The target is a putative addiction module antidote protein from Parasutterella, with this sequence: MDVDDFIRDDKSAAVFLNEMIRLDSGDGSMVRLAIGNIIKCHNVSEIAKTACVSRASLYSAFNKDGNPSFDMVQKVLAAMGLGIQFVPLENR

Its binding site is a mostly helical surface of nonpolar and charged residues. The starting design is a 67-residue minibinder: DDDKVYIEVKFKNKKGRIRRFNFEFDKDEIKEIAAVIEAARRAARILEDEVTITIKDKDGEVLARYQ

In silico complex, binder last:
């Protein structure tokens, strides 16, 4: 998913979150932090409802130390109109 | 809480629009803190935005500021 398409009038948010994900060490911490920041820009109660989870579960799952199931991650992304796309990792 | 740091990343584009992102880390989470700072600097270069990164303690005291 191209983050720039997600936030048409807010390219800085899209680019920043994309760079956070690129710098993830492989443990998913930056991915969870990035998702958590996107959730805060949306209606958290509506996301929780659509994903069939509590608001408390959203906050605990999408921080650096969270451990959401993959099903939870997919439901939350879908609730925000986001999908998953695979891209090659950059080798420097 | 005494071992927490708070990071604000602020982008300002050429039109003056501001976007802010806030993060909370334990002081010993050096790799994660560095990754947020590096991501912000890369994003600022890509966007050609002005970026300000402010690191604060639990009392709101500024520990560091980068541009």
């Amino acid at each position: 998913m191209d983050v720039d398409d997600f936030i048409r009038d807010d390219k800085s948010a899209a680019v920043f979150l994309n760079e956070m994900i690129r710098l993830d060490s492989g443990d998913g911490s930056m991915v969870r932090l990035a998702i958590g920041n996107i959730i805060k820009c949306h209606n958290v109660s509506e996301i929780a409802k659509t994903a069939c989870v509590s608001r408390a579960s959203l906050y605990s799952a999408f921080n650096k130390d969270g451990n959401p199931s993959f099903d939870m991650v997919q439901k939350v992304l879908a609730a925000m109109g986001l999908g998953i796309q695979f891209v090659p990792l950059e080798n420097r | 809480d005494d071992d927490k740091v708070y990071i604000e990343v602020k982008f300002k584009n050429k039109k003056g629009r501001i976007r802010r992102f806030n993060f909370e880390f334990d002081k010993d989470e050096i790799k994660e803190i560095a990754a947020v700072i590096e991501a912000a600097r890369r994003a600022a270069r890509i966007l050609e935005d002005e970026v300000t990164i402010t690191i604060k303690d639990k009392d709101g005291e500024v520990l560091a500021r980068y541009q």

All structures and outcomes here are model-based predictions, and none has been tested experimentally. Substitutions are always in the binder, and each step is compared with the running best, initially the starting design.

## Step 1: F23E

Q: Binder Phe23, on the second strand, rests against target Phe16, Met20 and Asn37. Does the F23E variant still hold onto the target as well as before?

A: No, it is predicted to hold on far less well, and the substitution is dropped. No reliable bound arrangement emerges. Glutamate probably fails because it trades a well-packed ring for a charge in largely nonpolar surroundings.

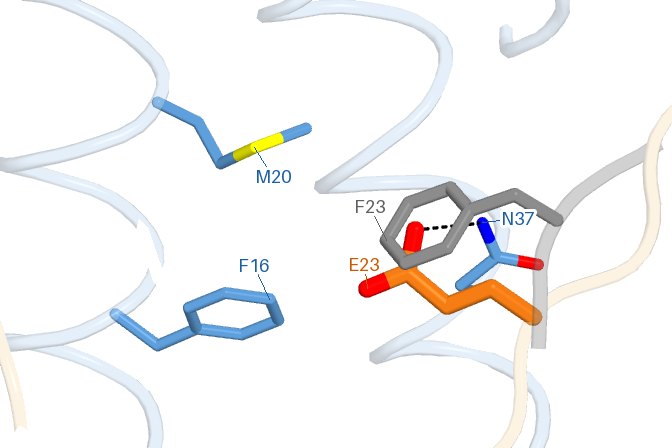
F23E is shown with the old side chain in gray, the new one in orange, and target Phe16, Met20 and Asn37 in blue. Each close-up shows one of several predicted models, with close polar atoms joined by dashes; the description keeps to bonds found in a majority of the models.

## Step 2: R42Y

Q: Binder Arg42, on the first helix, touches target Glu19 and lies near the like-charged target Arg92. Suppose someone swaps in R42Y. Would that be an upgrade for binding?

A: No, the prediction is more of a wash, so arginine stays. Tyrosine meets target Val15 and Glu19, while binder Ile46 loses those same partners. The gain and loss may simply cancel.

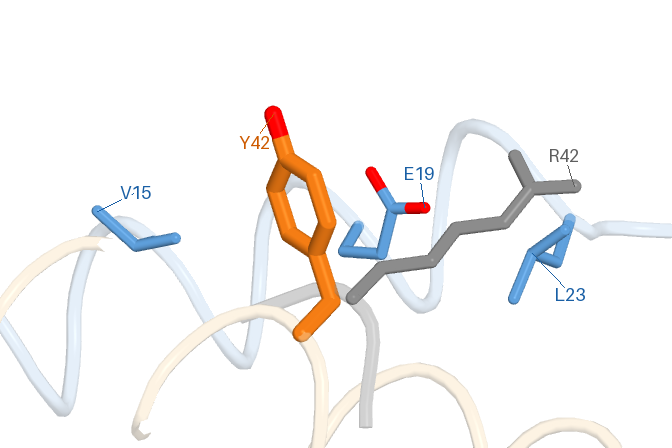
R42Y is shown with target Val15, Glu19 and Leu23.

## Step 3: A39Y

Q: Binder Ala39, on the first helix, sits against target Phe16, Glu19 and Met20. Tell me whether A39Y leaves binding better or worse than in the running best.

A: Far worse, by prediction, and alanine stays. The binder has no convincing placement on the target. The helix likely lies so close here that a methyl group fits but an aromatic ring cannot.

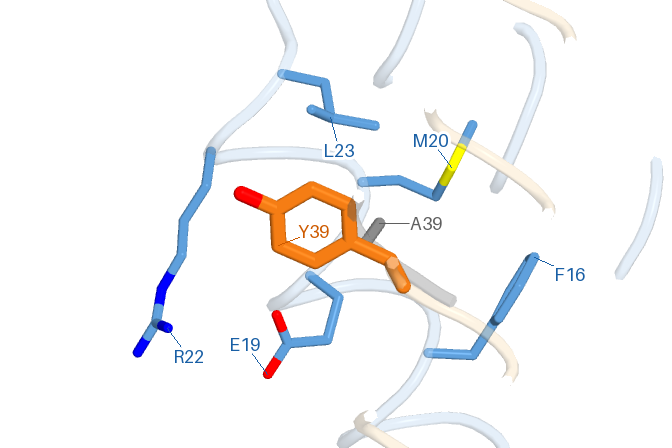
A39Y is shown with target Phe16, Glu19, Met20, Arg22 and Leu23.

## Step 4: A43W

Q: One helical turn along, binder Ala43 touches target Val15 and Phe16. Predict the consequence of A43W for target engagement.

A: Much weaker engagement is expected, and the substitution is discarded. No dependable complex is found. Tryptophan offers plenty of nonpolar surface, but that helps only where there is room, and here it probably pushes the proteins apart.

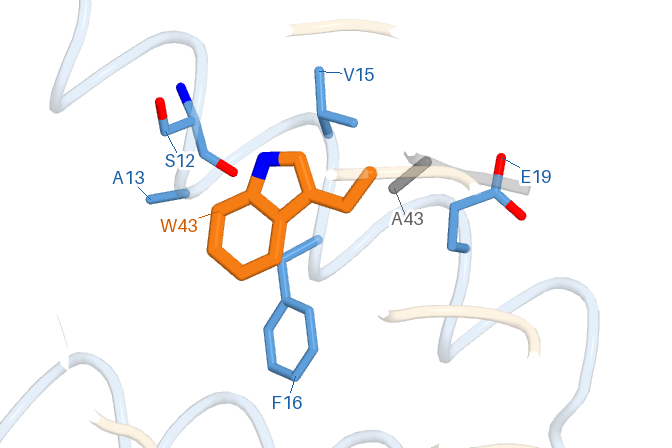
A43W is shown with target Ser12, Ala13, Val15, Phe16 and Glu19.

## Step 5: V36L

Q: Binder Val36, on the first helix, only grazes target Phe16, Met20 and Met30. For the V36L variant, indicate the direction of any change in binding.

A: No directional change is predicted, so valine remains. The longer leucine does settle against target Phe16 and Met20. The position seems to have spare room, yet filling it brings no evident benefit.

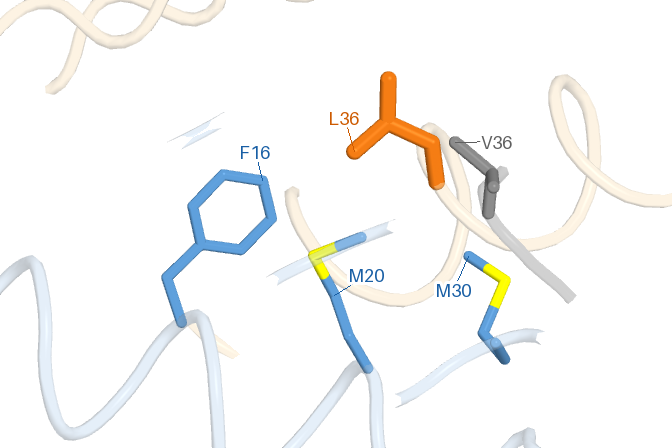
V36L is shown with target Phe16, Met20 and Met30.

## Step 6: A39M

Q: Binder Ala39 contacts target Phe16, Glu19 and Met20. With a flexible, nonpolar side chain there, does the A39M variant hold on as well as before?

A: No, its computed hold is weaker, and it is set aside. Methionine keeps the same partners, but contacts change elsewhere: binder Glu32 gains target Met30, while binder Val9 and Phe11 lose target Phe16. Methionine can probably bend to fit where tyrosine cannot, though its bulk still disturbs the surrounding packing.

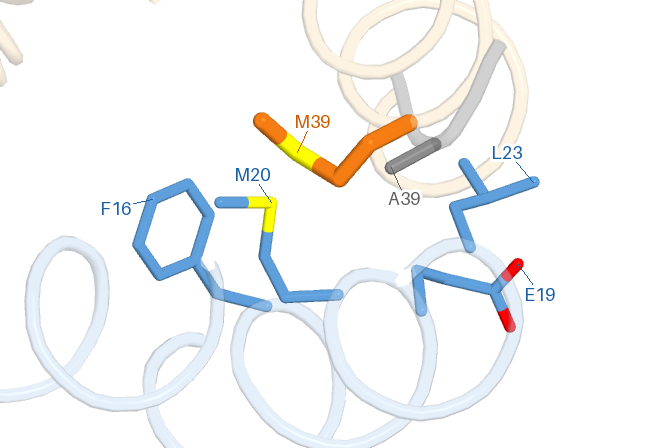
A39M is shown with target Phe16, Glu19, Met20 and Leu23.

## Step 7: R19G

Q: Binder Arg19, on the second strand, forms a salt bridge with target Asp10. Would swapping in R19G be an upgrade for binding?

A: No, it is modelled as a wash, and arginine is retained. Glycine loses the bridge and merely brushes target Phe6. The ion pair may be worth little, as is common when water competes for both charges.

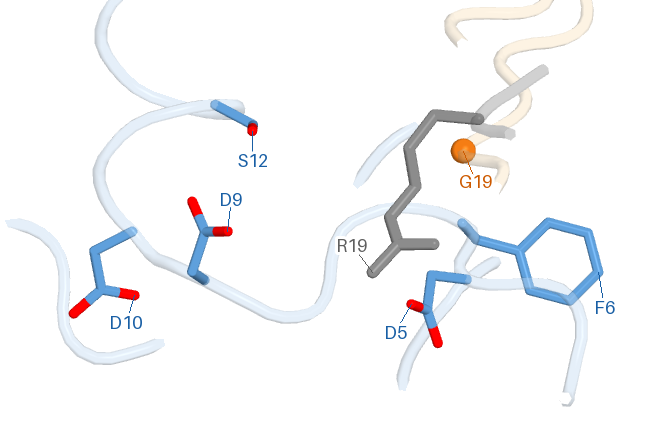
R19G is shown with target Asp5, Phe6, Asp9, Asp10 and Ser12.

## Step 8: K15E

Q: Binder Lys15 lies in a loop and has no lasting contact with the target. Tell me whether K15E leaves binding better or worse than in the running best.

A: Better, according to the prediction, and K15E becomes the running best. Glutamate has no steady target partner either. Elsewhere, binder Arg19 and Phe21 gain target Ser12, binder Glu32 gains target Leu33, and binder Glu29 loses its packing against target Lys64. The charge reversal may act indirectly, but the contacts offer no clear explanation.

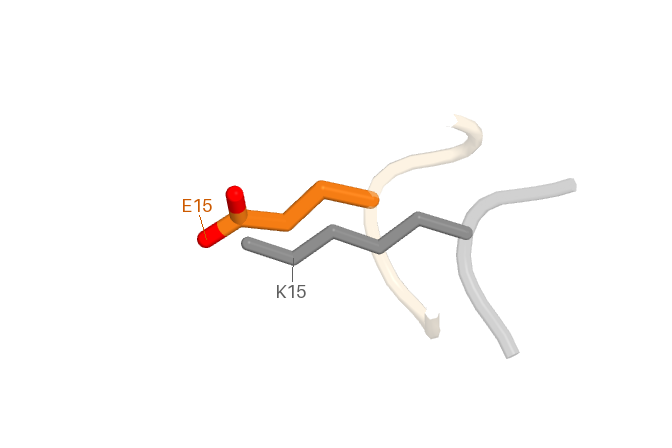
K15E is shown with no target residue near enough to be drawn.

## Step 9: A43M

Q: In the running best, binder Ala43 still lies against target Val15 and Phe16. Predict the consequence of A43M for target engagement.

A: Predicted engagement is much weaker, so alanine stays. Methionine reaches target Ser12 as well as the old partners, but the binder shifts. Although its second strand gains contacts with target Asn37, binder Val9 and Phe11 come away from target Phe16. Even a flexible side chain seems too large here.

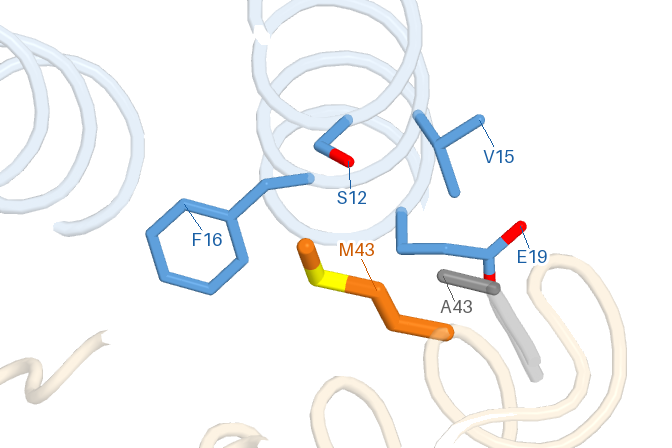
A43M is shown with target Ser12, Val15, Phe16 and Glu19.

## Step 10: V9L

Q: Binder Val9, on the first strand, touches target Phe16. In which direction, if any, does V9L move binding?

A: Computed binding stays about level, and the substitution is not kept. Leucine still touches target Phe16. Binder Phe23 and Val36 gain target Ala34 and Met20, respectively, while binder Phe11 and Phe21 lose target Phe16. The packing appears to be redistributed without net gain.

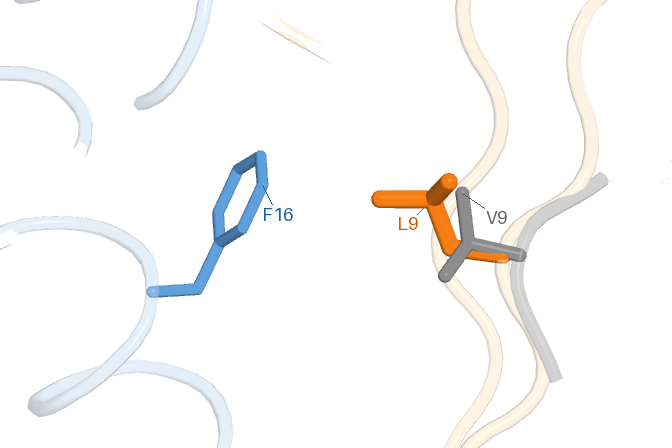
V9L is shown with target Phe16.

## Step 11: F21L

Q: Binder Phe21, on the second strand, contacts target Ser12, Ala13, Phe16, Ile38 and Cys41. Does the F21L variant still hold on as well as before?

A: Yes, and it is predicted to hold even better, making K15E/F21L the running best. Leucine nestles against target Phe16, Asn37 and Ile38. Binder Phe23 gains target Leu33 and Ala34, and binder Arg19 forms a salt bridge with target Asp9, although binder Val9 and Phe11 lose target Phe16. A smaller nonpolar side chain may let the strand seat more comfortably.

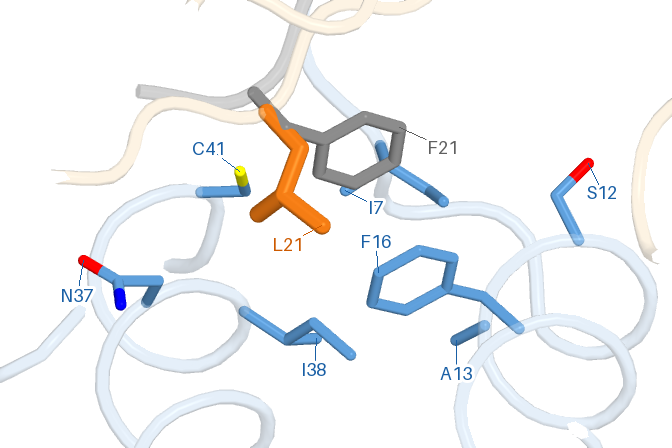
F21L is shown with target Ser12, Ala13, Phe16, Asn37, Ile38 and Cys41.

## Step 12: A39E

Q: Binder Ala39 continues to touch target Phe16, Glu19 and Met20. Suppose someone swaps in A39E. Would that be an upgrade?

A: No, it is a large predicted downgrade and is rejected. No trustworthy binding geometry appears. Like tyrosine and methionine, glutamate is probably too big, and its negative charge beside target Glu19 may add repulsion to the crowding.

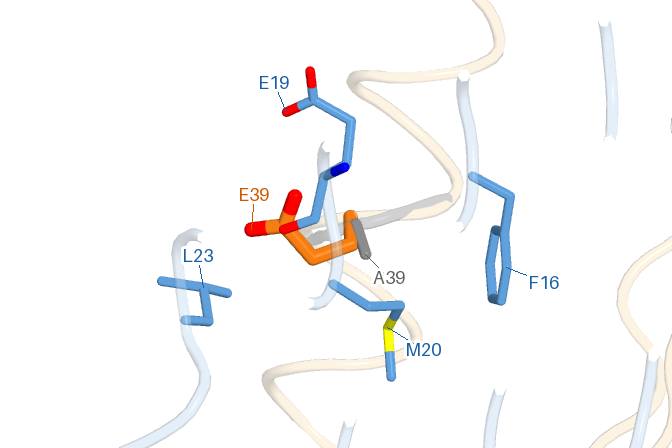
A39E is shown with target Phe16, Glu19, Met20 and Leu23.

## Step 13: F23Y

Q: Binder Phe23 now lies against target Phe16, Leu33, Ala34 and Asn37. Tell me whether F23Y, which adds a hydroxyl to the ring, leaves binding better or worse.

A: Far worse in the prediction, so phenylalanine stays. The variant cannot be placed on the target with any certainty. The hydroxyl may lack space or a hydrogen-bond partner. Together with F23E, this suggests a snug pocket that tolerates polar groups poorly.

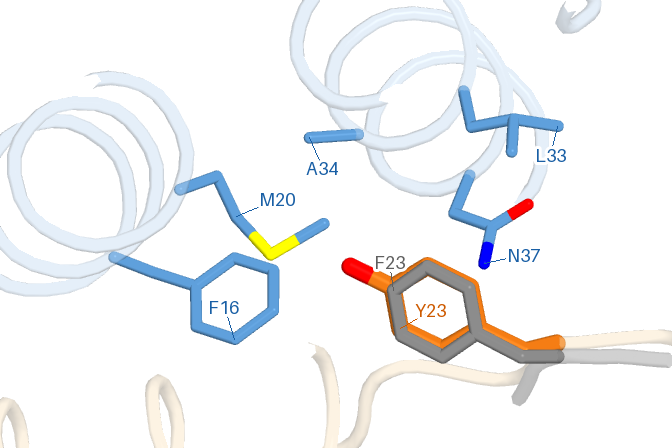
F23Y is shown with target Phe16, Met20, Leu33, Ala34 and Asn37.

## Step 14: A35I

Q: Binder Ala35, on the first helix, makes only glancing contact with target Met20, Leu23 and Met30. For the A35I variant, indicate the direction of any change in binding.

A: Upward: predicted binding improves, and K15E/F21L/A35I becomes the running best. Isoleucine fits firmly against those same residues, probably filling a nonpolar hollow that alanine leaves open. Binder Ala39 and Ala43, by contrast, already meet the target with just a methyl group.

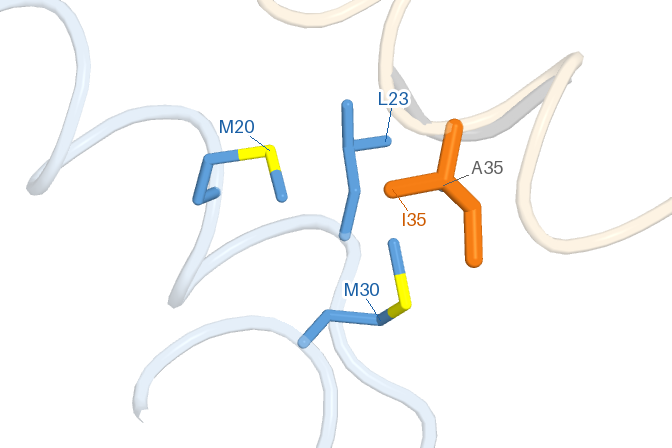
A35I is shown with target Met20, Leu23 and Met30.

## Step 15: A43I

Q: Binder Ala43, two turns along the same helix, touches target Val15 and Phe16. What consequence would you predict for target engagement with A43I?

A: Much weaker engagement is computed, and the substitution is dropped. Isoleucine adds target Glu19 as a partner, but binder Leu21 loses target Ile38, binder Phe23 loses target Ala34, and the salt bridge from binder Glu32 to target Lys64 breaks. As with tryptophan and methionine, extra bulk likely spoils the wider fit.

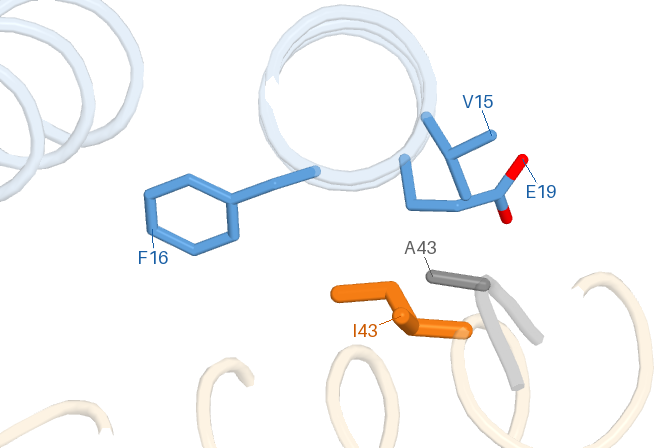
A43I is shown with target Val15, Phe16 and Glu19.

## Step 16: R19G

Q: Binder Arg19 now touches target Asp5 and Phe6, forms a salt bridge with target Asp9 and hydrogen-bonds to target Ser12. In this setting, does the R19G variant hold on as well as before?

A: Yes, about as well by prediction, and the running best is unchanged. Glycine only skims target Asp5, Phe6, Ile7 and Arg8. The lost contacts do not explain this tolerance, though their benefit may be offset by the cost of dehydrating and immobilizing arginine.

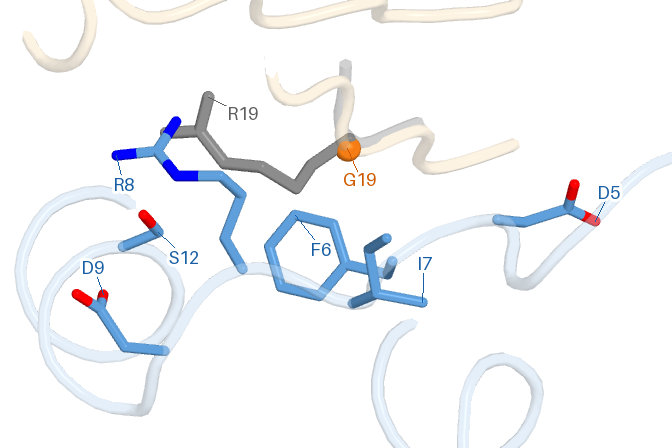
R19G is shown with target Asp5, Phe6, Ile7, Arg8, Asp9 and Ser12.

## Step 17: L21I

Q: Binder Leu21 rests on target Phe6, Phe16, Asn37 and Ile38. Suppose someone swaps in L21I. Would that be an upgrade for binding?

A: No, a wash is expected, so leucine stays. Isoleucine keeps the same partners, while binder Asn22 gains a backbone hydrogen bond to target Asn37 and binder Ala39 loses target Phe16. At this size, the branching pattern seems to matter little.

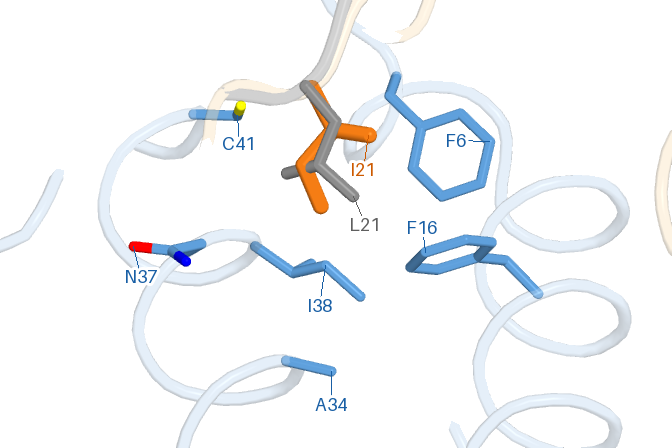
L21I is shown with target Phe6, Phe16, Ala34, Asn37, Ile38 and Cys41.

## Step 18: R42Q

Q: Binder Arg42 now leans on target Glu19 and Leu23. Tell me whether R42Q leaves binding better or worse than in the running best.

A: Neither; modelled binding looks about equal, and arginine remains. Glutamine keeps target Glu19 but loses target Leu23. Since tyrosine is also tolerated, this position apparently does not need a positive charge.

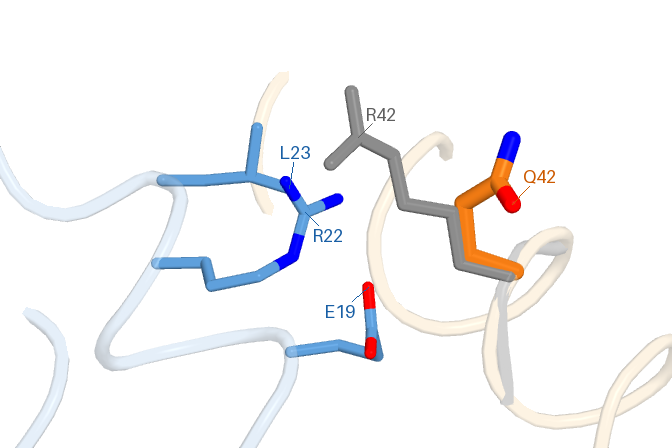
R42Q is shown with target Glu19, Arg22 and Leu23.

## Step 19: R20N

Q: Binder Arg20, on the second strand, lies against target Asp4 and forms a salt bridge with it. Predict the consequence of R20N for target engagement.

A: Essentially no change is predicted, and the substitution is not carried forward. Asparagine gives up the bridge and has only faint contact with target Phe6 and Cys41. Pairing with this loop near the end of the target chain probably contributes little.

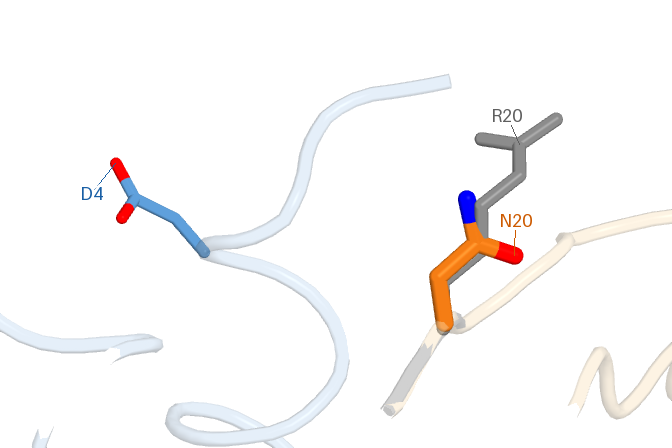
R20N is shown with target Asp4.

## The final design

The overall best design is K15E/F21L/A35I, which has a confidently modelled interface and is predicted to bind far better than the start. Its sequence is: DDDKVYIEVKFKNKEGRIRRLNFEFDKDEIKEIAIVIEAARRAARILEDEVTITIKDKDGEVLARYQ

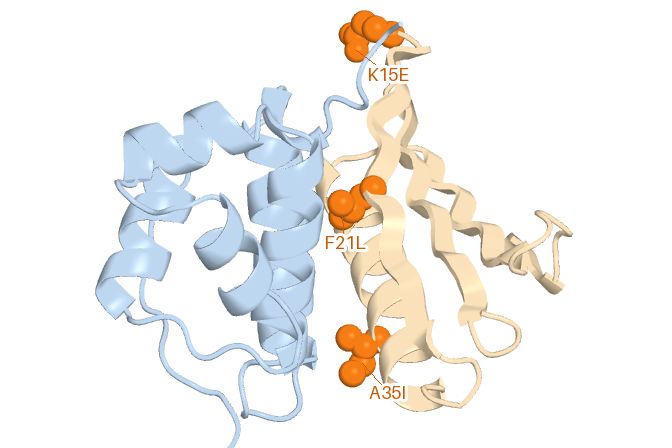
The whole final complex is shown with the target in pale blue, the binder in pale orange, and the side chains that differ from the start as orange spheres.

## What this target wants

The predictions favor a binder whose strand and helix fit closely around target Phe16 and its nonpolar neighbours. On the binder's strand, they favor phenylalanine at position 23, where both glutamate and tyrosine are very costly, and a medium aliphatic residue, leucine or isoleucine, at position 21.

On the binder's helix, the favored size follows the available room. Isoleucine suits position 35, facing target Met20, Leu23 and Met30. Alanine suits binder positions 39 and 43, where every larger replacement tried weakens predicted binding.

Binder arginines 19, 20 and 42 can each be replaced with little predicted effect, while glutamate is favored over lysine at binder position 15 for reasons that remain unclear. Overall, the predictions favor adding nonpolar bulk only where there is a gap, keeping polar groups away from binder position 23, and avoiding larger side chains where the helix already meets the target.